Student: A lysine sits among tyrosines and other hydrophobic residues on a helical face of our target, an AraC family transcriptional regulator from Bacillota. How does a nanobody best fit around it?

The target sequence: DSLWVCRIKKYLIQILGMLEEMNHSSEKSPVNLALEYIHINYSDKIRLEDLTRCAHFNRVSLNKSFQDLCGCTAMAYLLAYRLKVAESLLTHTDMSLSEVARATGFEYDTYFIKQFTAKRGMTPTEFRNTSREFAKCQ

The starting nanobody: QVQLVESGGGLVQPGGSLRLSCVASGFTFRIFEMNWFRQAPGKEREFVAGVLPYGGVTYYADSVKGRFTVSRDDAKNTVYLQMNSLKPEDTGVYYCKRQHIVTGASLWGQGTQVTVSS

Folding the sequences together gives this model.
């Protein structure tokens, strides 16, 4: 084994490291920072200011980026994500509606029920019963 | 162009394991819910497992809970299905699906065959 082979392997490792670093840089765009914040913190109170601060964007620029990428505003995306998590909890746990609302970042049960019903066309209780009745059907 | 390409299927004995992969391209993978469905011969396509963006929330059909694990690697634009303790009734074509969590719009892959036979 020659030193020439070792030197080539060294350069290949360096090139791979540079490519990975470039990929990480593109993943840190303002909208991706806000998305990451949402996905981690959805169960806590989130204000639009929290998202603009973490993304280093103003409200207009942030929401335009969300519109371009996700087809909705940043806060609308948060709502949609919370409701998808709620669907999973309703299907797979015995948590009360109040517990589901708290676990998904809703401060008030009535607002949770309203938003879920608007999105799904049925109440959270109806959704849970339908999901479990279908799963029991043989 | 927007694509989902499944791989990892094959023939396996009961009790065996397989790991399916679905590689995504042409869209921003990290903002989509990713699901696995399967279709046995002569039957309708049925839900198997799903994972929300970021990967922290997963869910499963009752028939596969405890045996299958779904996961995603957003850096590689790939979703996985680890299938353990396979049974003959798990036989079918396994499809990867992406779903937009806001609009509900979906896209399917071409499928990969899994056959579990003694």
């Amino acid at each position: 084994d020659s030193l020439w082979v070792c030197r080539i392997k060294k350069y290949l490792i360096q090139i791979l490291g540079m490519l990975e670093e470039m990929n990480h840089s593109s993943e840190k765009s303002p909208v991706n920072l806000a998305l990451e914040y949402i996905h981690i913190n959805y169960s806590d109170k989130i204000r639009l200011e929290d998202l603009t601060r973490c993304a280093h964007f103003n409200r207009v620029s942030l929401n335009k980026s969300f519109q371009d990428l996700c087809g909705c505003t940043a806060m609308a995306y948060l709502l949609a994500y919370r409701l998808k998590v709620a669907e999973s909890l309703l299907t797979h746990t015995d948590m009360s509606l109040s517990e589901v609302a708290r676990a998904t970042g809703f401060e008030y049960d009535t607002y949770f029920i309203k938003q879920f019903t608007a999105k799904r066309g049925m109440t959270p209780t109806e959704f849970r019963n339908t999901s479990r009745e279908f799963a029991k059907c043989q | 162009q927007v694509q989902l390409v499944e791989s990892g299927g094959g023939l396996v004995q009961p009790g065996g394991s397989l790991r399916l992969s679905c590689v995504a391209s042409g869209f921003t993978f990290r903002i989509f819910e990713m699901n696995w469905f399967r279709q046995a011969p002569g039957k309708e396509r049925e839900f198997v497992a799903g994972v929300l963006p970021y990967g922290g929330v997963t869910y499963y059909a009752d028939s596969v809970k405890g045996r299958f694990t779904v996961s995603r690697d957003d850096a590689k634009n790939t979703v996985y299905l680890q299938m353990n303790s396979l049974k003959p009734e798990d036989t079918g074509v396994y499809y990867c699906k992406r779903q937009h969590i806001v609009t509900g719009a979906s896209l399917w892959g071409q499928g990969t065959q899994v056959t579990v036979s003694s």

Tutor: That is the target's Lys84, initially salt-bridged to the binder's Glu33. Every structure and outcome here is a prediction, with no binding measurements behind it. Numbering runs sequentially along each chain, and each step mutates the parent, the best nanobody so far.

Student: What do p.Thr28Ile and p.Thr58Trp do? Thr28 in CDR1 rests on the target's Leu69, while Thr58 in CDR2 grazes its Ser88.

Tutor: Predicted binding is weaker, so the parent stays. Ile28 still meets Leu69, Trp58 finds no lasting partner, and the binder's Ile101 loses its backbone hydrogen bond to the target's Lys119. The added bulk apparently buys nothing.

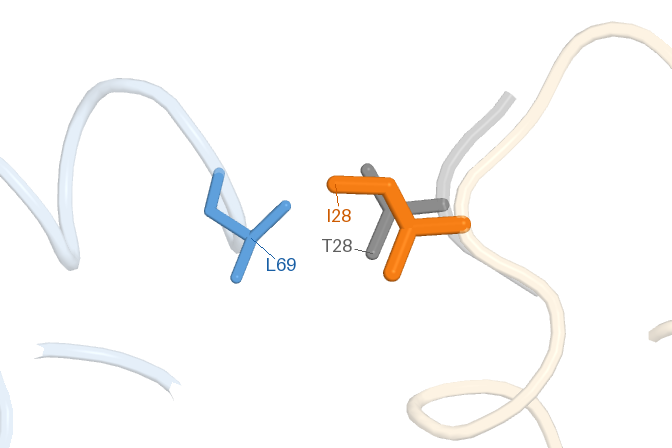
Binder mutation p.Thr28Ile beside Leu69, with the old side chain gray, the new one orange and target residues blue. Here and below, any dashes link polar atoms that lie close in one sampled model; the description keeps to bonds found in a majority of the models.

Student: And p.Tyr54Ser? This CDR2 tyrosine lies against the target's His39 and Ile40.

Tutor: It is predicted to be advantageous and becomes the parent. Ser54 gives up Ile40 but hydrogen-bonds to His39, and the binder's Ile31 gains the target's Tyr77. Although some hydrogen bonds elsewhere disappear, a small polar group seems to suit the histidine better than a large ring.

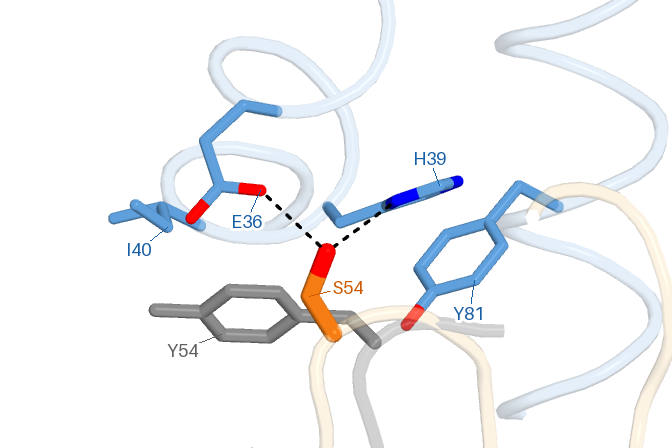
p.Tyr54Ser with target Glu36, His39, Ile40 and Tyr81.

Student: How about p.Arg30Lys in CDR1, where arginine leans on the target's Asn32?

Tutor: That mutation is predicted to be damaging and is dropped. Lys30 hydrogen-bonds to Asn32, but the binder's Ile31 loses Tyr77 and its Glu33 packs less against Lys84. Keeping the charge is apparently insufficient; arginine's shape may help seat the loop.

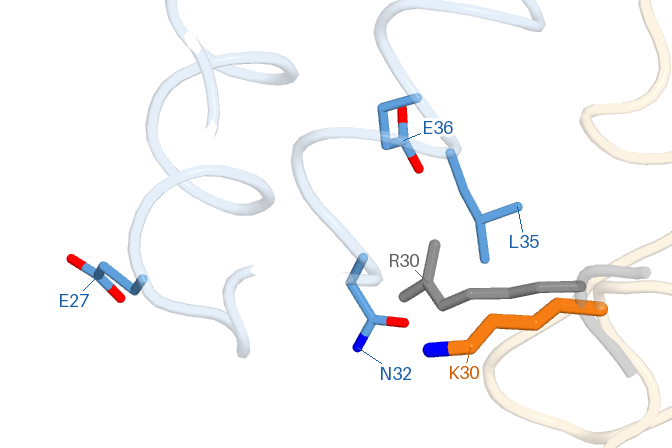
p.Arg30Lys with target Glu27, Asn32, Leu35 and Glu36.

Student: Take p.Leu52Phe with p.Pro53Tyr. In CDR2, Leu52 touches the target's Tyr81 and Val85, and Pro53 its His39 and Tyr81.

Tutor: The pair gives weaker predicted binding and is set aside. Phe52 adds the target's Lys84 and Ser88. Tyr53 hydrogen-bonds to the His39 backbone and reaches Ile40 but leaves Tyr81, while the binder's Ser54 loses His39. Tyrosine may displace its neighbour, though neither mutation is isolated.

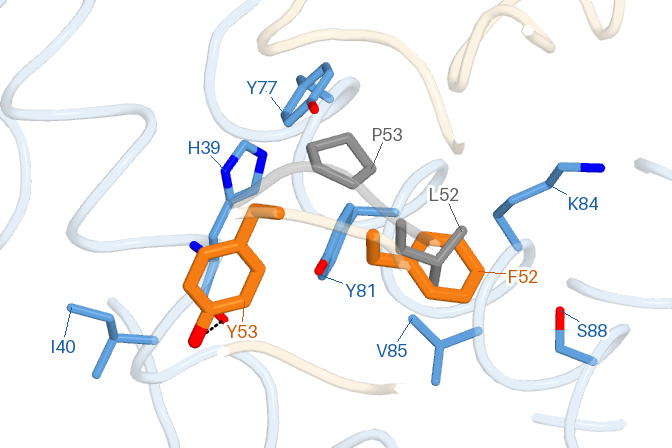
p.Leu52Phe and p.Pro53Tyr with target His39, Ile40, Tyr81, Lys84, Val85 and Ser88.

Student: What about p.Arg30Tyr with p.Pro53Met, replacing the residues against the target's Asn32 and its His39 and Tyr81?

Tutor: Together they are predicted to be severely damaging, and the parent stands. No reliable pose emerges, so contacts cannot explain it. Losing proline's rigidity could matter, but so could losing arginine.

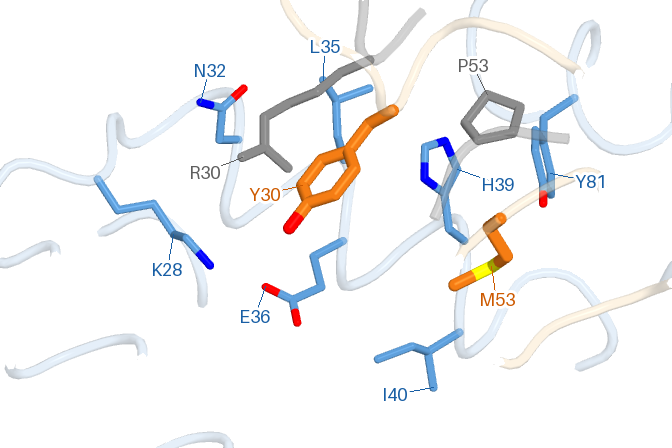
p.Arg30Tyr and p.Pro53Met with target Asn32, Leu35, His39 and Tyr81.

Student: Then p.Tyr59His with p.His100Met? Tyr59 in CDR2 covers the target's Ser88 and His92; His100 in CDR3 only brushes its Cys70.

Tutor: Predicted binding is much weaker, so neither is kept. His59 loses His92, and Met100 settles against the target's Leu69 and Cys70. The nanobody shifts, pulling its Thr28 and Ile31 off Leu69, perhaps because methionine competes for that patch.

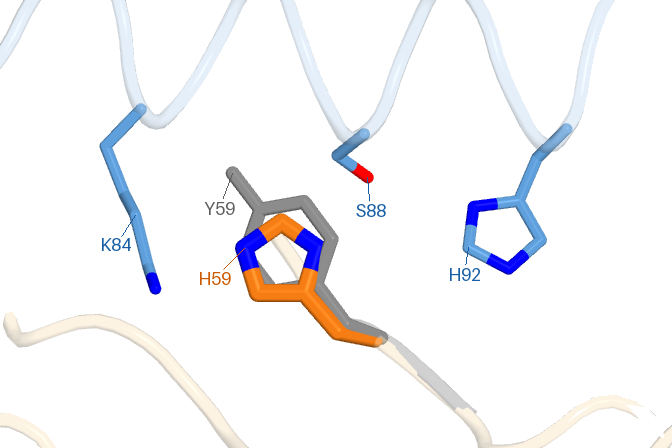
p.Tyr59His with target Lys84, Ser88 and His92, the old binder laid onto the new pose.

Student: Suppose we make p.Ile31Val and p.Leu52Val. Ile31 in CDR1 nestles among the target's Leu35, Leu69, Cys70 and Tyr77, and Leu52 spans its Tyr81 and Val85.

Tutor: This is predicted to be damaging, leaving the parent unchanged. Val31 keeps the same partners, but Val52 no longer reaches Val85. Shorter side chains probably fill these hydrophobic spots less well.

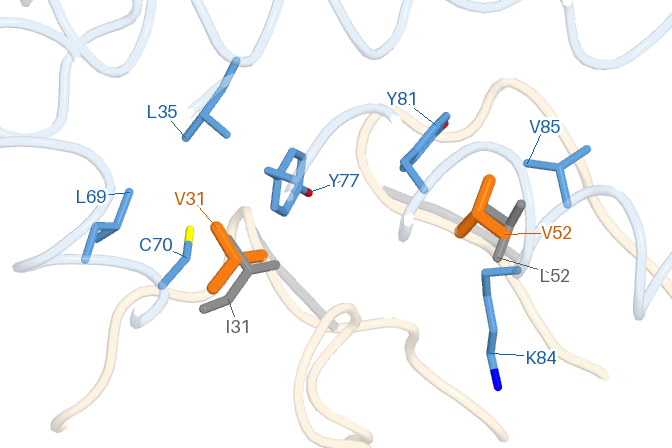
p.Ile31Val and p.Leu52Val with target Leu35, Leu69, Cys70, Tyr77, Tyr81 and Val85.

Student: And p.Leu52Phe with p.Ala105Glu? Leu52 still sits on the target's Tyr81 and Val85; Ala105 in CDR3 has no steady partner.

Tutor: Here predicted binding is stronger, and both carry forward. Phe52 spreads across the target's Tyr81, Lys84, Val85 and Ser88, and the binder's Glu33 and Tyr59 gain hydrogen bonds to Ser88. Glu105 makes no stable contact. The broad ring is the likelier contributor, which would implicate Tyr53 earlier, but an indirect effect of glutamate remains possible.

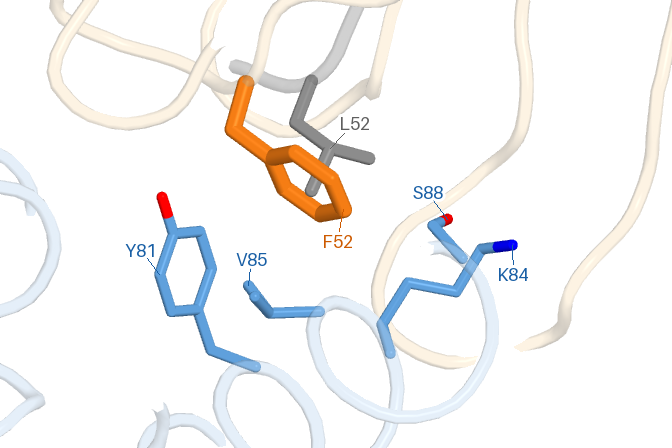
p.Leu52Phe with target Tyr81, Lys84, Val85 and Ser88.

Student: What happens with p.Phe32Tyr and p.Val57Arg? Phe32 in CDR1 has no regular target contact, and Val57 in CDR2 touches the target's Tyr42 and Val85.

Tutor: The combination is predicted to be advantageous, giving a new parent. Tyr32 also lacks a steady partner. Arg57 hydrogen-bonds to Tyr42 and lies along the target's Leu89, which the binder's Tyr59 now meets too. Arginine's long stem and polar tip plausibly suit this mixed surface, although the credit cannot be divided.

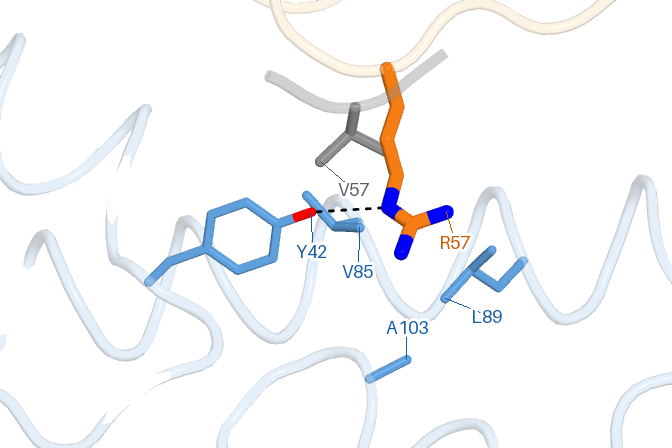
p.Val57Arg with target Tyr42, Val85, Leu89 and Ala103.

Student: Consider p.Ile31Ala with p.Glu33Val, both in CDR1. Ile31 fills the target's patch around Leu35 and Tyr77, and Glu33 pairs with its Lys84.

Tutor: Weaker binding is predicted, and both are discarded. Ala31 merely skims Tyr77, Val33 hardly reaches Lys84, and the binder's Gln99 loses its hydrogen bond to that lysine. Either the emptied patch or the missing charge could be responsible.

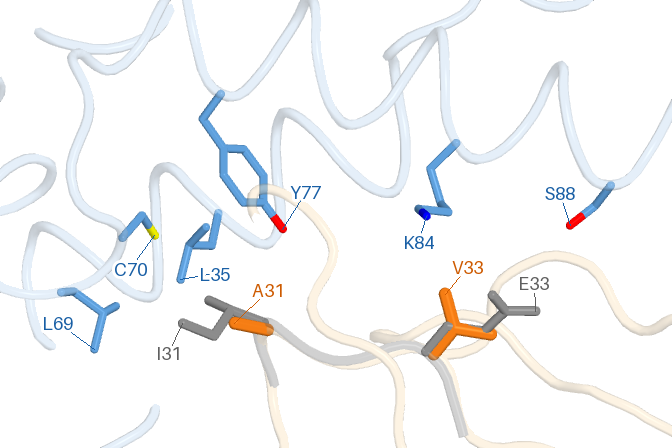
p.Ile31Ala and p.Glu33Val with target Leu35, Leu69, Cys70, Tyr77 and Lys84.

Student: How do p.Phe52Gly and p.Arg57Tyr fare? Phe52 covers the target's helix from Tyr81 to Ser88, while Arg57 holds its Tyr42 and Leu89.

Tutor: They are predicted to be damaging, so the parent remains. Gly52 loses contact, and Tyr57 takes over Lys84, Val85 and Ser88. The pose shifts, drawing the binder's Arg30 and Ile31 away from some partners. A ring supplied from another position seems a poor substitute.

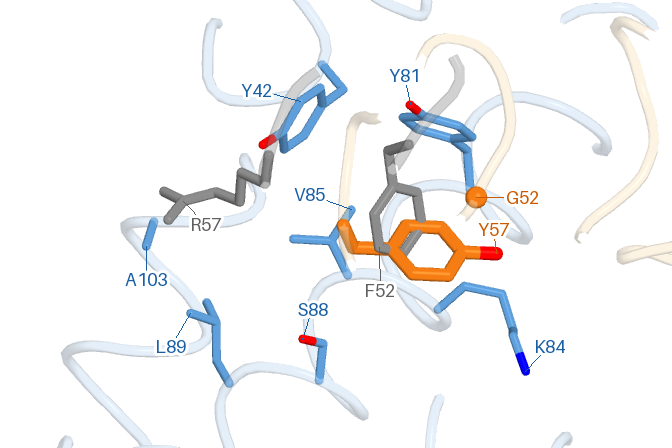
p.Phe52Gly and p.Arg57Tyr with target Tyr42, Tyr81, Lys84, Val85, Ser88 and Leu89.

Student: And p.Arg30Glu with p.Tyr59Val? Arg30 now salt-bridges to the target's Glu27 and touches its Asn32 and Leu35; Tyr59 lies over its Ser88, Leu89 and His92.

Tutor: Predicted binding comes out weaker, and neither is adopted. Glu30 loses the salt bridge and makes only glancing contacts, while Val59 retains just His92. Repulsion from Glu27 and reduced coverage of the helix may both contribute.

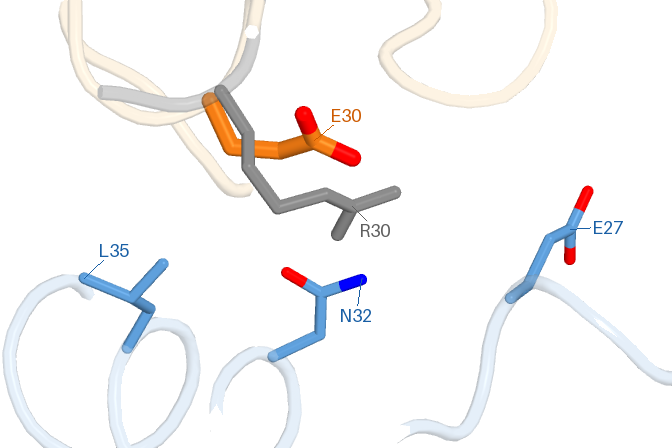
p.Arg30Glu with target Glu27, Asn32 and Leu35.

Student: What of p.Glu33Ser with p.Tyr59Phe, changing the partner of the target's Lys84 and the ring over its Ser88, Leu89 and His92?

Tutor: They are predicted to be tolerated, with essentially no change, so the parent is retained. Phe59 keeps those contacts, suggesting that the hydroxyl is dispensable. Ser33 has no steady partner, and the binder's Gln99 also releases Lys84. The salt bridge thus seems optional in this pairing, which points more toward Ala31 in the earlier step.

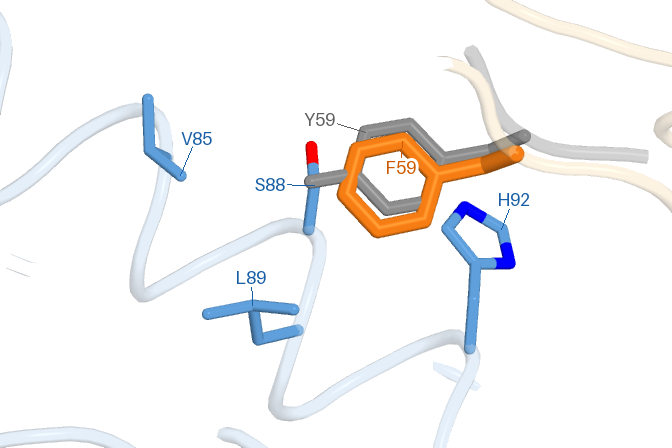
p.Tyr59Phe with target Val85, Ser88, Leu89 and His92.

Student: How about p.His100Asp alone? This CDR3 histidine only lightly touches the target's Cys70 and Lys84.

Tutor: Far weaker binding is predicted, and it is not kept. Asp100 holds no steady contact, and the nanobody adopts a different pose. Such light contacts do not explain the loss; histidine may support the loop's shape, or a negative charge may be unwelcome.

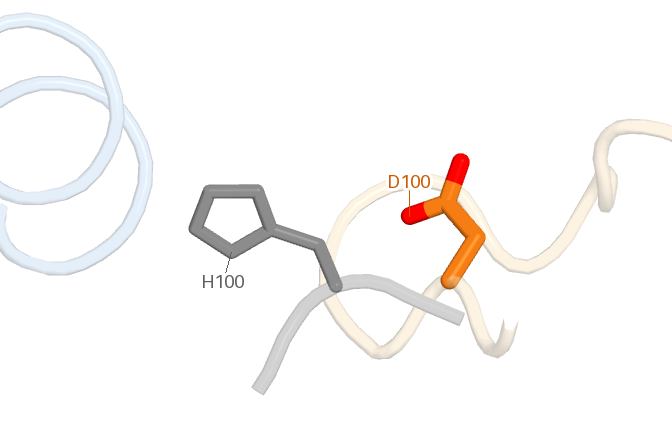
p.His100Asp, with the old binder laid onto the new pose and no target residue close enough to draw.

Student: And p.Ile101Glu in CDR3, where isoleucine sits against the target's Tyr77 and Tyr81?

Tutor: It is predicted to be highly damaging, so the parent stays. No trustworthy pose is found. Burying a carboxylate against those rings is probably costly, even with Lys84 nearby.

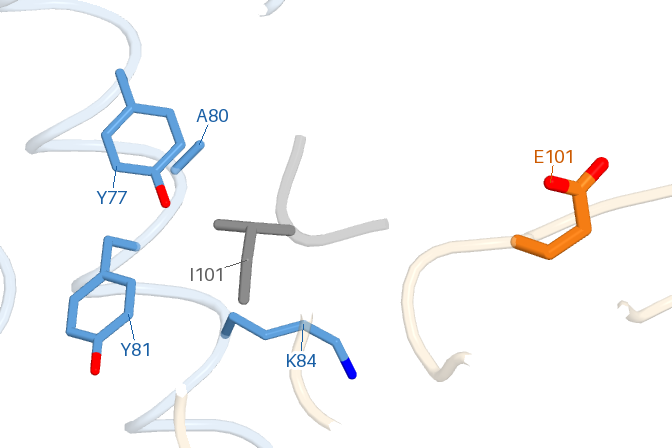
p.Ile101Glu laid onto the parent's pose, with target Tyr77, Ala80, Tyr81 and Lys84.

Student: Which design is best overall?

Tutor: The one carrying p.Phe32Tyr, p.Leu52Phe, p.Tyr54Ser, p.Val57Arg and p.Ala105Glu. Its predicted binding is far stronger than the start's, with a confidently modelled interface.

Its sequence: QVQLVESGGGLVQPGGSLRLSCVASGFTFRIYEMNWFRQAPGKEREFVAGVFPSGGRTYYADSVKGRFTVSRDDAKNTVYLQMNSLKPEDTGVYYCKRQHIVTGESLWGQGTQVTVSS

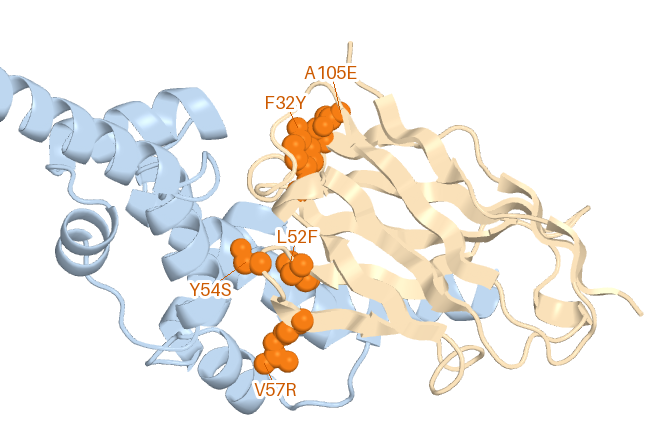
The final complex, with the target pale blue, the binder pale orange and side chains differing from the start as orange spheres.

Student: So what does this target want from a binder?

Tutor: The predictions favor hydrophobic packing with polar contacts around it. The binder's Ile101 sits on the target's Tyr77 and Tyr81, and its Ile31 fills the patch by Leu35, Leu69 and Cys70. Aromatic rings at binder positions 52 and 59 cover the target's helix from Tyr81 to His92. Small, polar Ser54 suits the target's His39, while arginines at 30 and 57 reach its Glu27 and Tyr42. Pairing a charge with Lys84 appears less important.

They also favor keeping the binder's Pro53 and His100. Avoid acidic residues at 100 and 101, and be wary of shrinking 31, 52 or 59, or replacing Arg30, even with lysine.